Mutating a minibinder against the ribonuclease VapC

The binder covered a mostly helical patch on the ribonuclease VapC from Deinococci. On this surface, leucine, isoleucine and alanine side chains lay among arginines, lysines and a few other polar groups. The binder, 65 residues long, met it mainly with its second and third helices.

Target sequence: MLTDSVSVLADTSGVLALLDKSDPAHEAAKTYLQTLIVPSTILCEVDYLASKRFGSLSARRFLASLISGRVALLNAELRDLELTYQLMERYADAEIGFVDASLIALAEHHGIRRVLTLDRRHFHFVAAPSLGYLELLP

Starting binder sequence: PTLEEQVAALKASTTAEQDLQALLPLNRRKQALKRRLRGAGGDEAASLREQIETINQAWIDSFDN

Modelled complex:
Amino acid sequence: MLTDSVSVLADTSGVLALLDKSDPAHEAAKTYLQTLIVPSTILCEVDYLASKRFGSLSARRFLASLISGRVALLNAELRDLELTYQLMERYADAEIGFVDASLIALAEHHGIRRVLTLDRRHFHFVAAPSLGYLELLP
Amino acid sequence: PTLEEQVAALKASTTAEQDLQALLPLNRRKQALKRRLRGAGGDEAASLREQIETINQAWIDSFDN
């Protein structure tokens, strides 16, 4: 498996920090913008929370960033969902959900070791099968 | 339009529609620059890298518009 040491996967909390200029982590999150990759599996959650917290313009501008290529999108495929399911089964006691498991599955399959997140607790108890525990940024 | 004109349009953008109108041409230019860079050396390669970095920085700088 080839390891990608440059790219950073975003979880929902990481994207929300990017969208909120008043967030203490906003400027730090922005430093990863050129290497950031957004999983398709978080889009509905980001849209819901961004719309609710910041308004529909913010949600549409986020989508425009993906459409335009300013922010990279990584689509989940069936094989990613298969590993997602396996992680949810394996870590059922930790109650890992679909969104977190799917991010770990995409990380594993693409060799991406780094995650932009403001919610570190989700990732301390679940390891990617080959990559191990992911590096949490900022 | 020149790279500078495209960057200026992006710097002025404050709506999702303006974002798309400014970013799509810049992304097309960036991809064309990357294709040229694959076959370039010396001063041409340095110039192409500089133009790509100008686009990259403009994308970062405009994110908060």
């Amino acid at each position: 498996m080839l390891t990608d040491s440059v790219s950073v996967l975003a979880d929902t909390s990481g994207v929300l920090a990017l969208l909120d200029k008043s967030d203490p982590a906003h400027e730090a999150a922005k430093t990863y913008l050129q290497t950031l990759i957004v999983p398709s599996t978080i889009l509905c959650e980001v849209d819901y929370l961004a719309s609710k917290r910041f308004g529909s313009l913010s949600a549409r501008r986020f989508l425009a960033s993906l459409i335009s290529g300013r922010v990279a999108l990584l689509n989940a495929e069936l094989r990613d969902l298969e590993l997602t399911y396996q992680l949810m089964e394996r870590y059922a006691d930790a109650e890992i959900g679909f969104v977190d498991a799917s991010l770990i599955a995409l990380a594993e399959h693409h060799g991406i070791r780094r995650v932009l997140t403001l919610d570190r607790r989700h990732f301390h108890f679940v390891a990617a099968p080959s990559l191990g525990y992911l590096e949490l940024l900022p | 339009p020149t790279l500078e004109e495209q960057v200026a349009a992006l710097k002025a953008s404050t709506t999702a529609e303006q974002d798309l109108q400014a970013l799509l041409p810049l992304n097309r230019r960036k991809q064309a620059l990357k294709r040229r860079l694959r076959g370039a050396g010396g001063d041409e390669a340095a110039s192409l890298r500089e133009q790509i970095e100008t686009i990259n920085q403009a994308w970062i700088d405009s994110f908060d518009n």

The structures here were modeled, so every effect on binding should be read as a prediction and not a measurement. Each mutant was built on, and compared with, the current lead, meaning the best design up to that point. All mutations were in the binder.

Mutant 1. T14K changed a loop threonine that only grazed target Leu57 and Arg61. Predicted affinity fell. The lysine brushed the same residues just as lightly, so the contacts did not explain the decline, and the starting design remained the current lead.

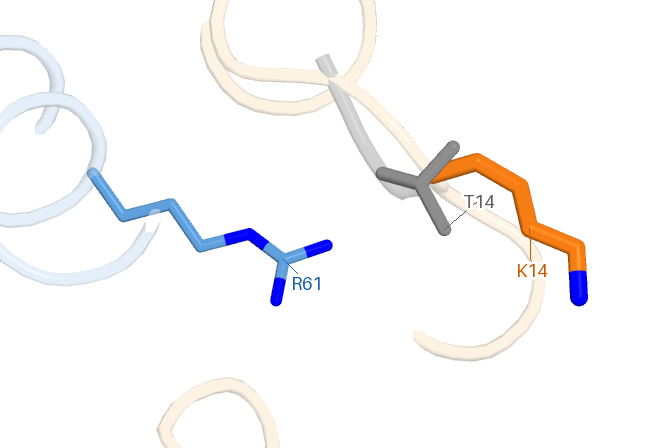
T14K beside target Arg61, with the old binder laid onto the new pose; the old side chain is gray, the new one orange and the target's residues blue. Here and below, any dashes link polar atoms that lie close in one sampled model; the text counts only contacts that most of the models share.

Mutant 2. L24R replaced a helix 2 leucine that rested against target Ser68. The predicted effect was neutral, and the mutation was not kept. Arginine also packed on Ser68, probably because its long hydrocarbon stem could stand in for leucine. Elsewhere, binder Asp19 lost its salt bridge to target Arg70, and binder Ile60 its contact with target Gln34.

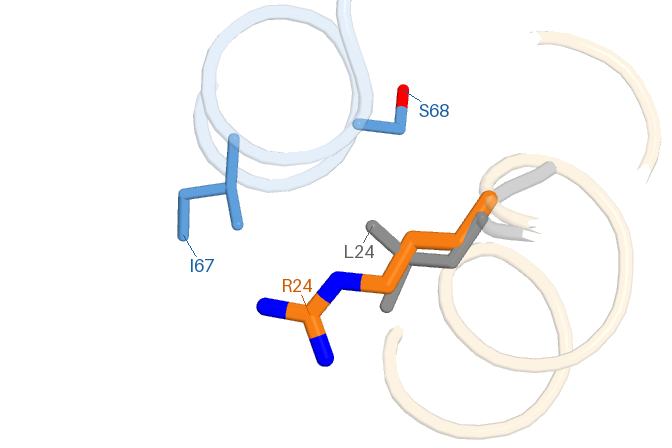
L24R with target Ile67 and Ser68.

Mutant 3. L23I and S62E altered a leucine packed on target Ser68 and Arg70 and a serine hydrogen-bonded to that same arginine. Predicted affinity fell sharply, and the complex could not be modeled with confidence. Isoleucine branches closer to the backbone than leucine, and glutamate is much longer than serine, so either might have disturbed the fit around Arg70.

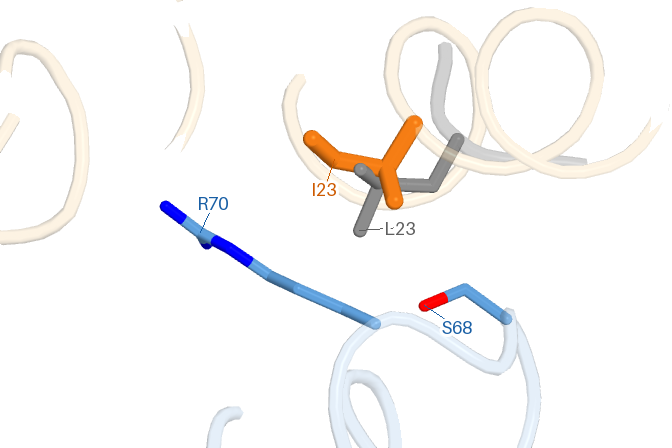
L23I with target Ser68 and Arg70.

Mutant 4. T14R and D19S changed the loop threonine near target Leu57 and Arg61 and an aspartate that formed salt bridges with target Arg61 and Arg70. The predicted effect was negative. Binder Arg14 made a backbone hydrogen bond to Arg61, but Ser19 hardly reached that residue. Binder Leu20 gained contact with target Ser68, while binder Ile60, Ser62 and Phe63 parted from target Leu33, Arg70 and Leu19, respectively. Removing an acid from between arginines was a plausible cause, though it was not tested alone.

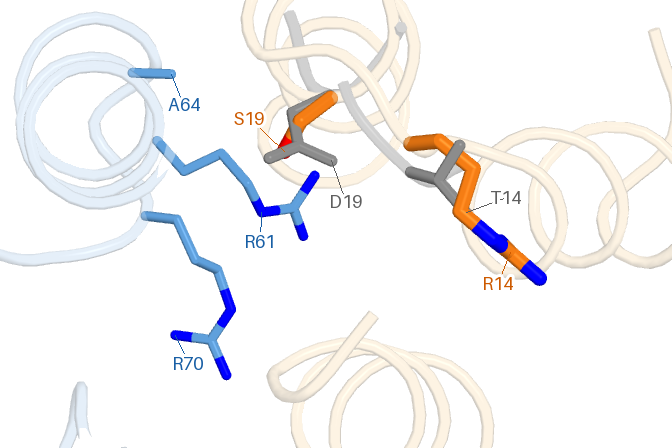
D19S and T14R with target Arg61, Ala64 and Arg70.

Mutant 5. L20A and E53D shortened a leucine lying on target Ala64 and Ile67 and a glutamate that skimmed target Gln34. The predicted effect was strongly negative, with no reliable binding arrangement. Alanine would have left much of that hydrophobic spot uncovered, although a share of the loss may have belonged to E53D.

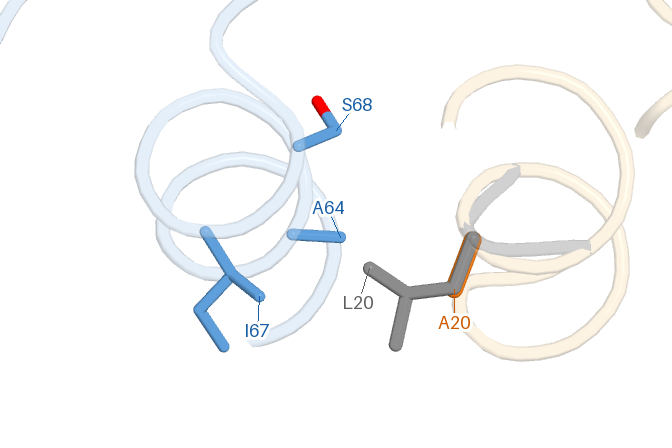
L20A with target Ala64, Ile67 and Ser68, the mutant laid onto the earlier design's pose.

Mutant 6. I60F and F63H changed helix 3, where the isoleucine touched target Leu33 and Gln34 and the phenylalanine nestled among target Leu18, Leu19, Leu33 and Arg70. Predicted affinity dropped steeply, and the binder's placement became uncertain. A polar histidine may have suited the leucine cluster poorly, or the added bulk at binder position 60 may have crowded it.

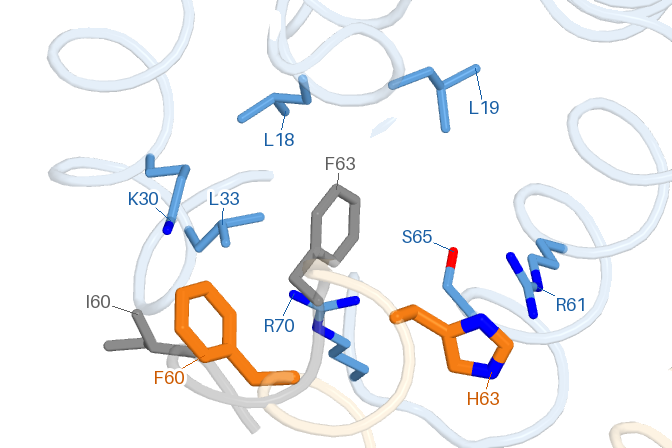
F63H and I60F with target Leu18, Leu19, Leu33 and Arg70, among others.

Mutant 7. N56S shortened an asparagine that both packed against and hydrogen-bonded to target Gln34. Predicted affinity went down. The model was too uncertain to assign new contacts, but serine may have been too short to meet the glutamine as asparagine had.

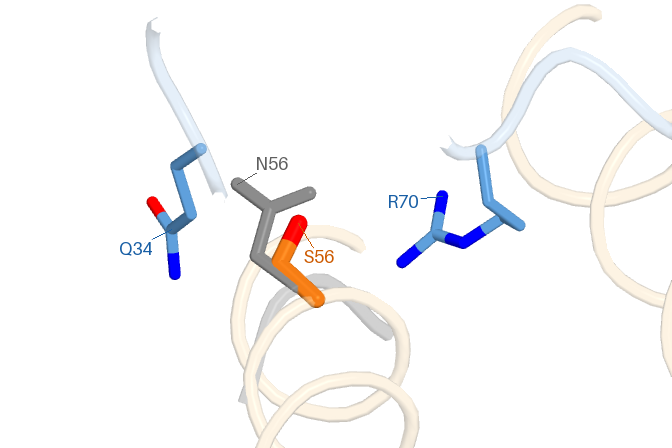
N56S with target Gln34 and Arg70.

Mutant 8. L23Q put an amide in place of the leucine on target Ser68 and Arg70. The predicted effect was negative, and no dependable pose emerged. Together with mutant 3, this suggested that leucine's nonpolar character and particular shape suited the site, where it could lie along the arginine's hydrocarbon stem.

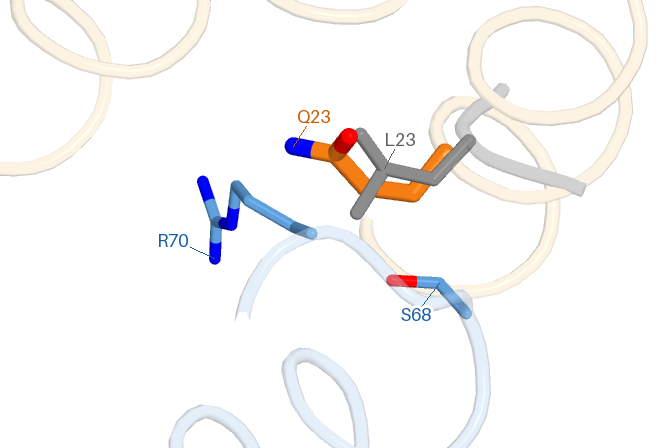
L23Q with target Ser68 and Arg70.

Mutant 9. N65W replaced the binder's last residue, which made a backbone hydrogen bond to target Arg61. Predicted affinity declined, and the model gave no trustworthy placement. A large indole ring may have been hard to accommodate there, but no contacts were available to confirm this.

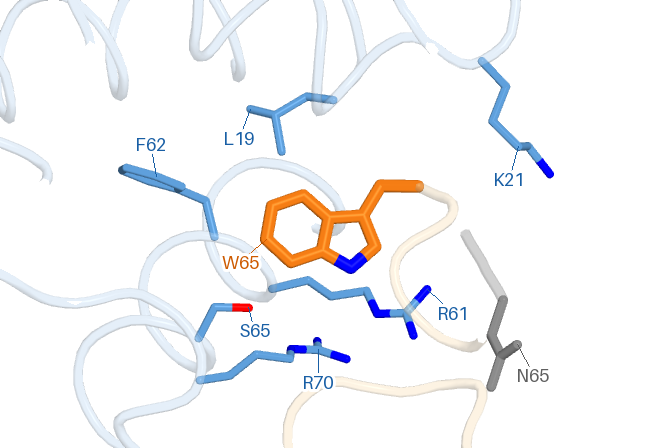
N65W with target Leu19, Lys21, Arg61 and Arg70, among others, the mutant laid onto the earlier design's pose.

Mutant 10. S13N and L20K changed a loop serine at the fringe of target Arg61 and the leucine covering target Ala64 and Ile67. Predicted affinity fell a long way, leaving the pose in doubt. Lysine would have brought charge to a nonpolar spot on an already basic surface. This echoed mutant 5, although neither mutant isolated binder position 20.

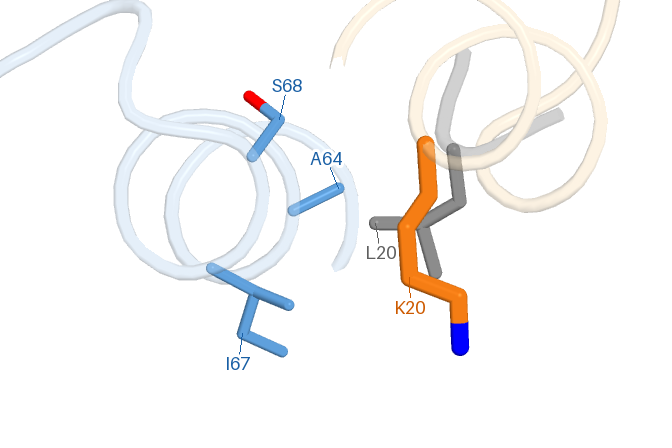
L20K with target Ala64, Ile67 and Ser68.

Mutant 11. T14K and L24R together replaced the threonine near target Leu57 and Arg61 and the leucine on target Ser68. Predicted affinity rose, and this mutant became the current lead. Binder Lys14 still made only glancing contact, Arg24 packed on Ser68, and binder Asp19 again lost its salt bridge to target Arg70. These contacts did not account for the gain. Since one mutation had been unfavorable alone and the other neutral, their predicted effects did not simply add.

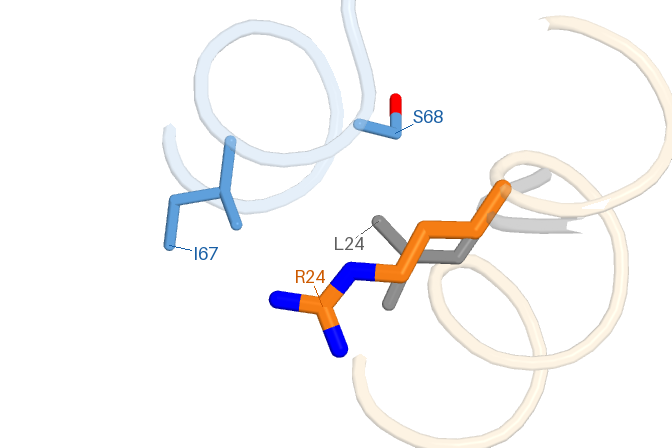
L24R with target Ile67 and Ser68.

Mutant 12. K14W and F63T replaced the lysine that grazed target Leu57 and Arg61 and the phenylalanine set among target Leu18, Leu19, Leu33 and Arg70. The predicted effect was heavily negative, and the binder had no well-defined position. Threonine was probably too small to fill the space left by the ring, though the new tryptophan could also have contributed.

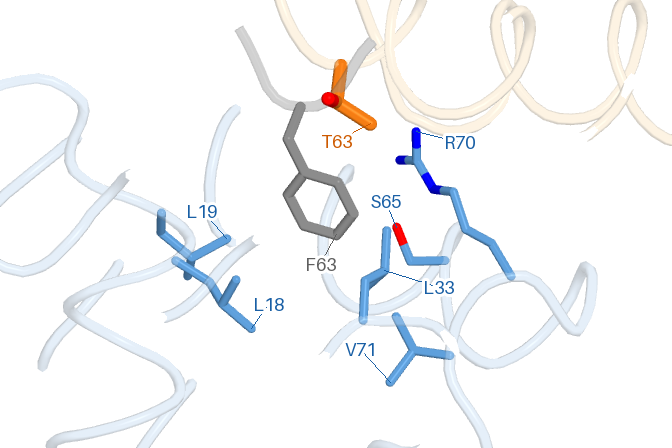
F63T with target Leu18, Leu19, Leu33 and Arg70, among others, the mutant laid onto the earlier design's pose.

Mutant 13. W59F reduced the size of a helix 3 aromatic residue that, in the current lead, packed on target Arg70 and made a backbone hydrogen bond to it. The predicted effect was positive, and the mutation was carried forward. Phenylalanine preserved these interactions, and binder Asn56 gained a backbone hydrogen bond to target Gln34. The smaller ring may have let the helix settle more comfortably while still offering the arginine a flat face.

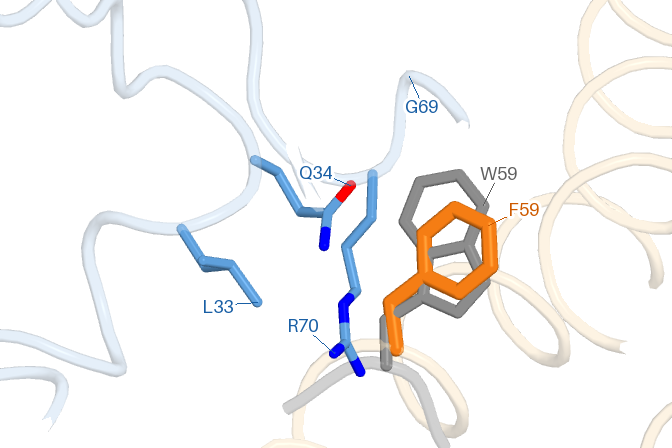
W59F with target Leu33, Gln34, Gly69 and Arg70.

Mutant 14. D64E lengthened an aspartate that packed on target Lys21 and Lys30, hydrogen-bonded to His26 and formed a salt bridge with Lys30, while lying near the like-charged Glu27. Predicted affinity held steady, so the aspartate stayed. Glutamate instead packed on target Leu19 and made a backbone hydrogen bond to Lys21. New contacts and relief from repulsion may have offset the interactions it gave up.

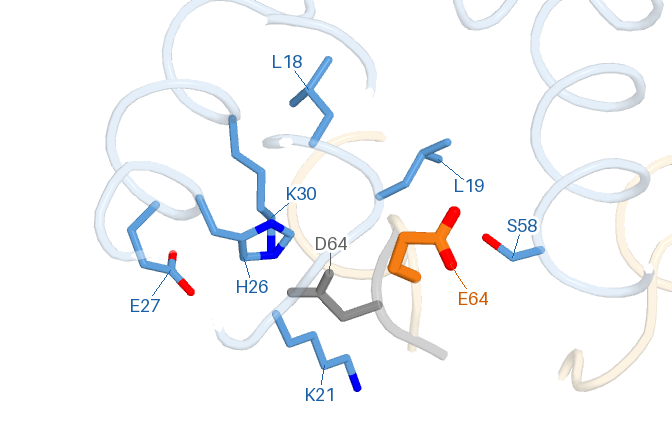
D64E with target Leu19, Lys21, His26, Glu27 and Lys30, among others.

Mutant 15. F59D placed an acid where the phenylalanine had packed on target Arg70 and made a backbone hydrogen bond to it. Predicted affinity fell. Aspartate still touched the arginine but lost the hydrogen bond and formed no salt bridge, while binder Leu20 picked up contact with target Ser68. An opposite charge nearby was apparently no substitute for a broad ring.

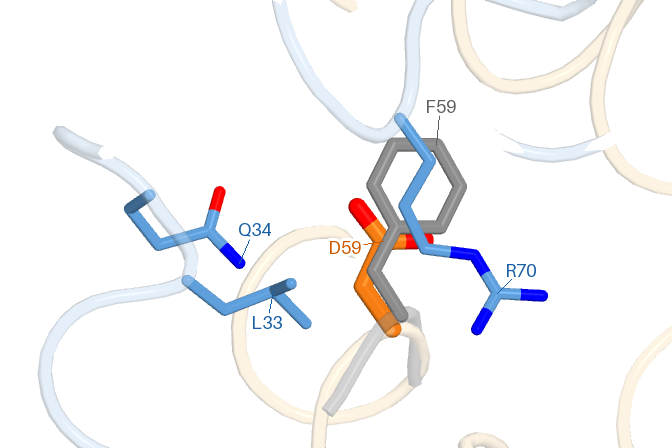
F59D with target Leu33, Gln34 and Arg70.

Mutant 16. T54I and I60R changed a threonine with no consistent target contact and an isoleucine that now packed only on target Leu33. The predicted effect was positive, and both mutations passed into the current lead. Binder Ile54 still had no steady partner, while Arg60 lay against target Lys30 as well as Leu33. Binder Asn56 and Phe59 lost their backbone hydrogen bonds, and binder Asp64 stopped packing on target Lys21. Arginine's longer reach may have helped, but so might an effect of Ile54 within the binder.

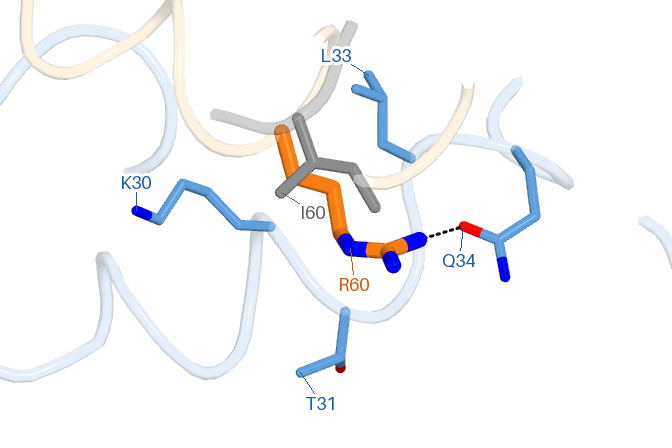
I60R with target Lys30, Thr31, Leu33 and Gln34.

Mutant 17. F59L exchanged the ring on target Arg70 for an aliphatic side chain. Predicted affinity decreased. Leucine still packed on the arginine, and no other contact changed. Considered alongside tryptophan and aspartate, it suggested that the site preferred a compact aromatic ring, perhaps for a cation–π interaction that leucine could not provide.

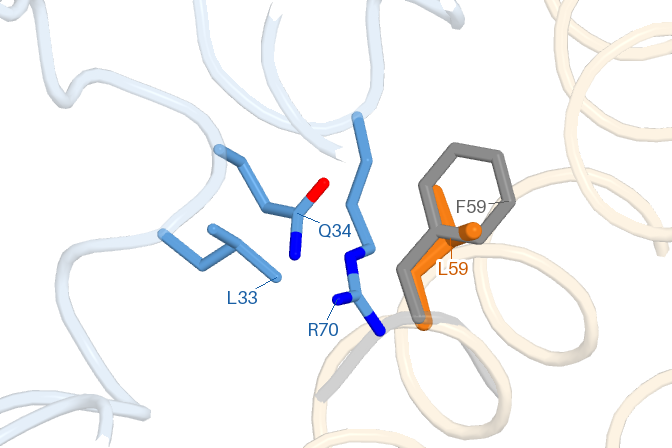
F59L with target Leu33, Gln34 and Arg70.

Mutant 18. N27F and N65M replaced an asparagine that hydrogen-bonded to the backbone of target Ser68 and packed on Gly69, along with the terminal asparagine, by now only brushing target Arg61. The predicted effect was strongly negative. Binder Phe27 kept the Gly69 contact but lost the hydrogen bond, and Met65 packed on Arg61. Binder Phe59 and Arg60 gained backbone hydrogen bonds to target Arg70 and Lys30, respectively. Leaving the Ser68 backbone without its polar partner may have outweighed those additions, though the mutations were not separated.

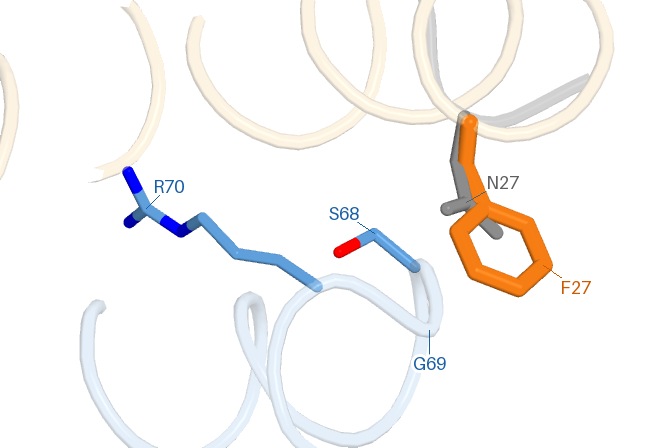
N27F with target Ser68, Gly69 and Arg70.

The best design overall was mutant 16, carrying T14K, L24R, T54I, W59F and I60R. Its interface was modeled with confidence, and its predicted affinity was far above that of the starting design.

Final binder sequence: PTLEEQVAALKASKTAEQDLQALRPLNRRKQALKRRLRGAGGDEAASLREQIEIINQAFRDSFDN

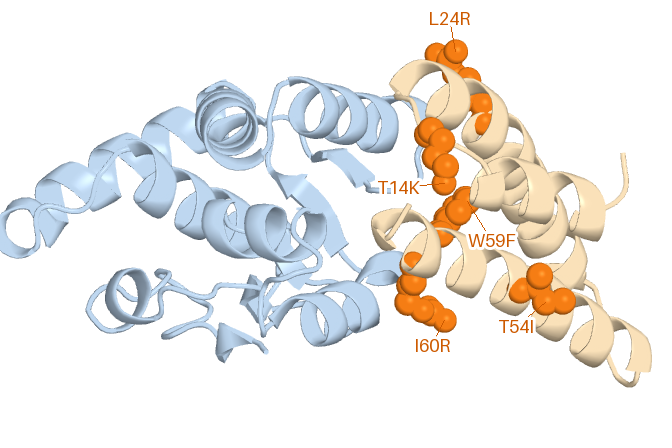
The whole final complex, with the target pale blue, the binder pale orange and the side chains that differ from the start as orange spheres.

Against this target, the predictions favored nonpolar anchors flanked by polar contacts. The apparent anchors were binder Leu20 on target Ala64 and Ile67, binder Leu23 on target Ser68 and Arg70, and binder Phe63 in the target's Leu18, Leu19 and Leu33 cluster, though evidence for positions 20 and 63 came only from paired mutations. At binder position 59, phenylalanine suited target Arg70 better than tryptophan, leucine or aspartate.

Around these anchors, the predictions favored keeping binder Asn56 against target Gln34 and, less certainly, binder Asn27 on the target's Ser68 backbone, Asp19 by target Arg61 and Ser62 by target Arg70. Binder position 64 accepted either acid, and positions 24 and 60 accommodated arginine, whose long stem could still pack. The changes to avoid were shrinking the anchors or making them polar, placing tryptophan at the binder's C terminus, and trading a ring for an acid merely because an arginine lay nearby.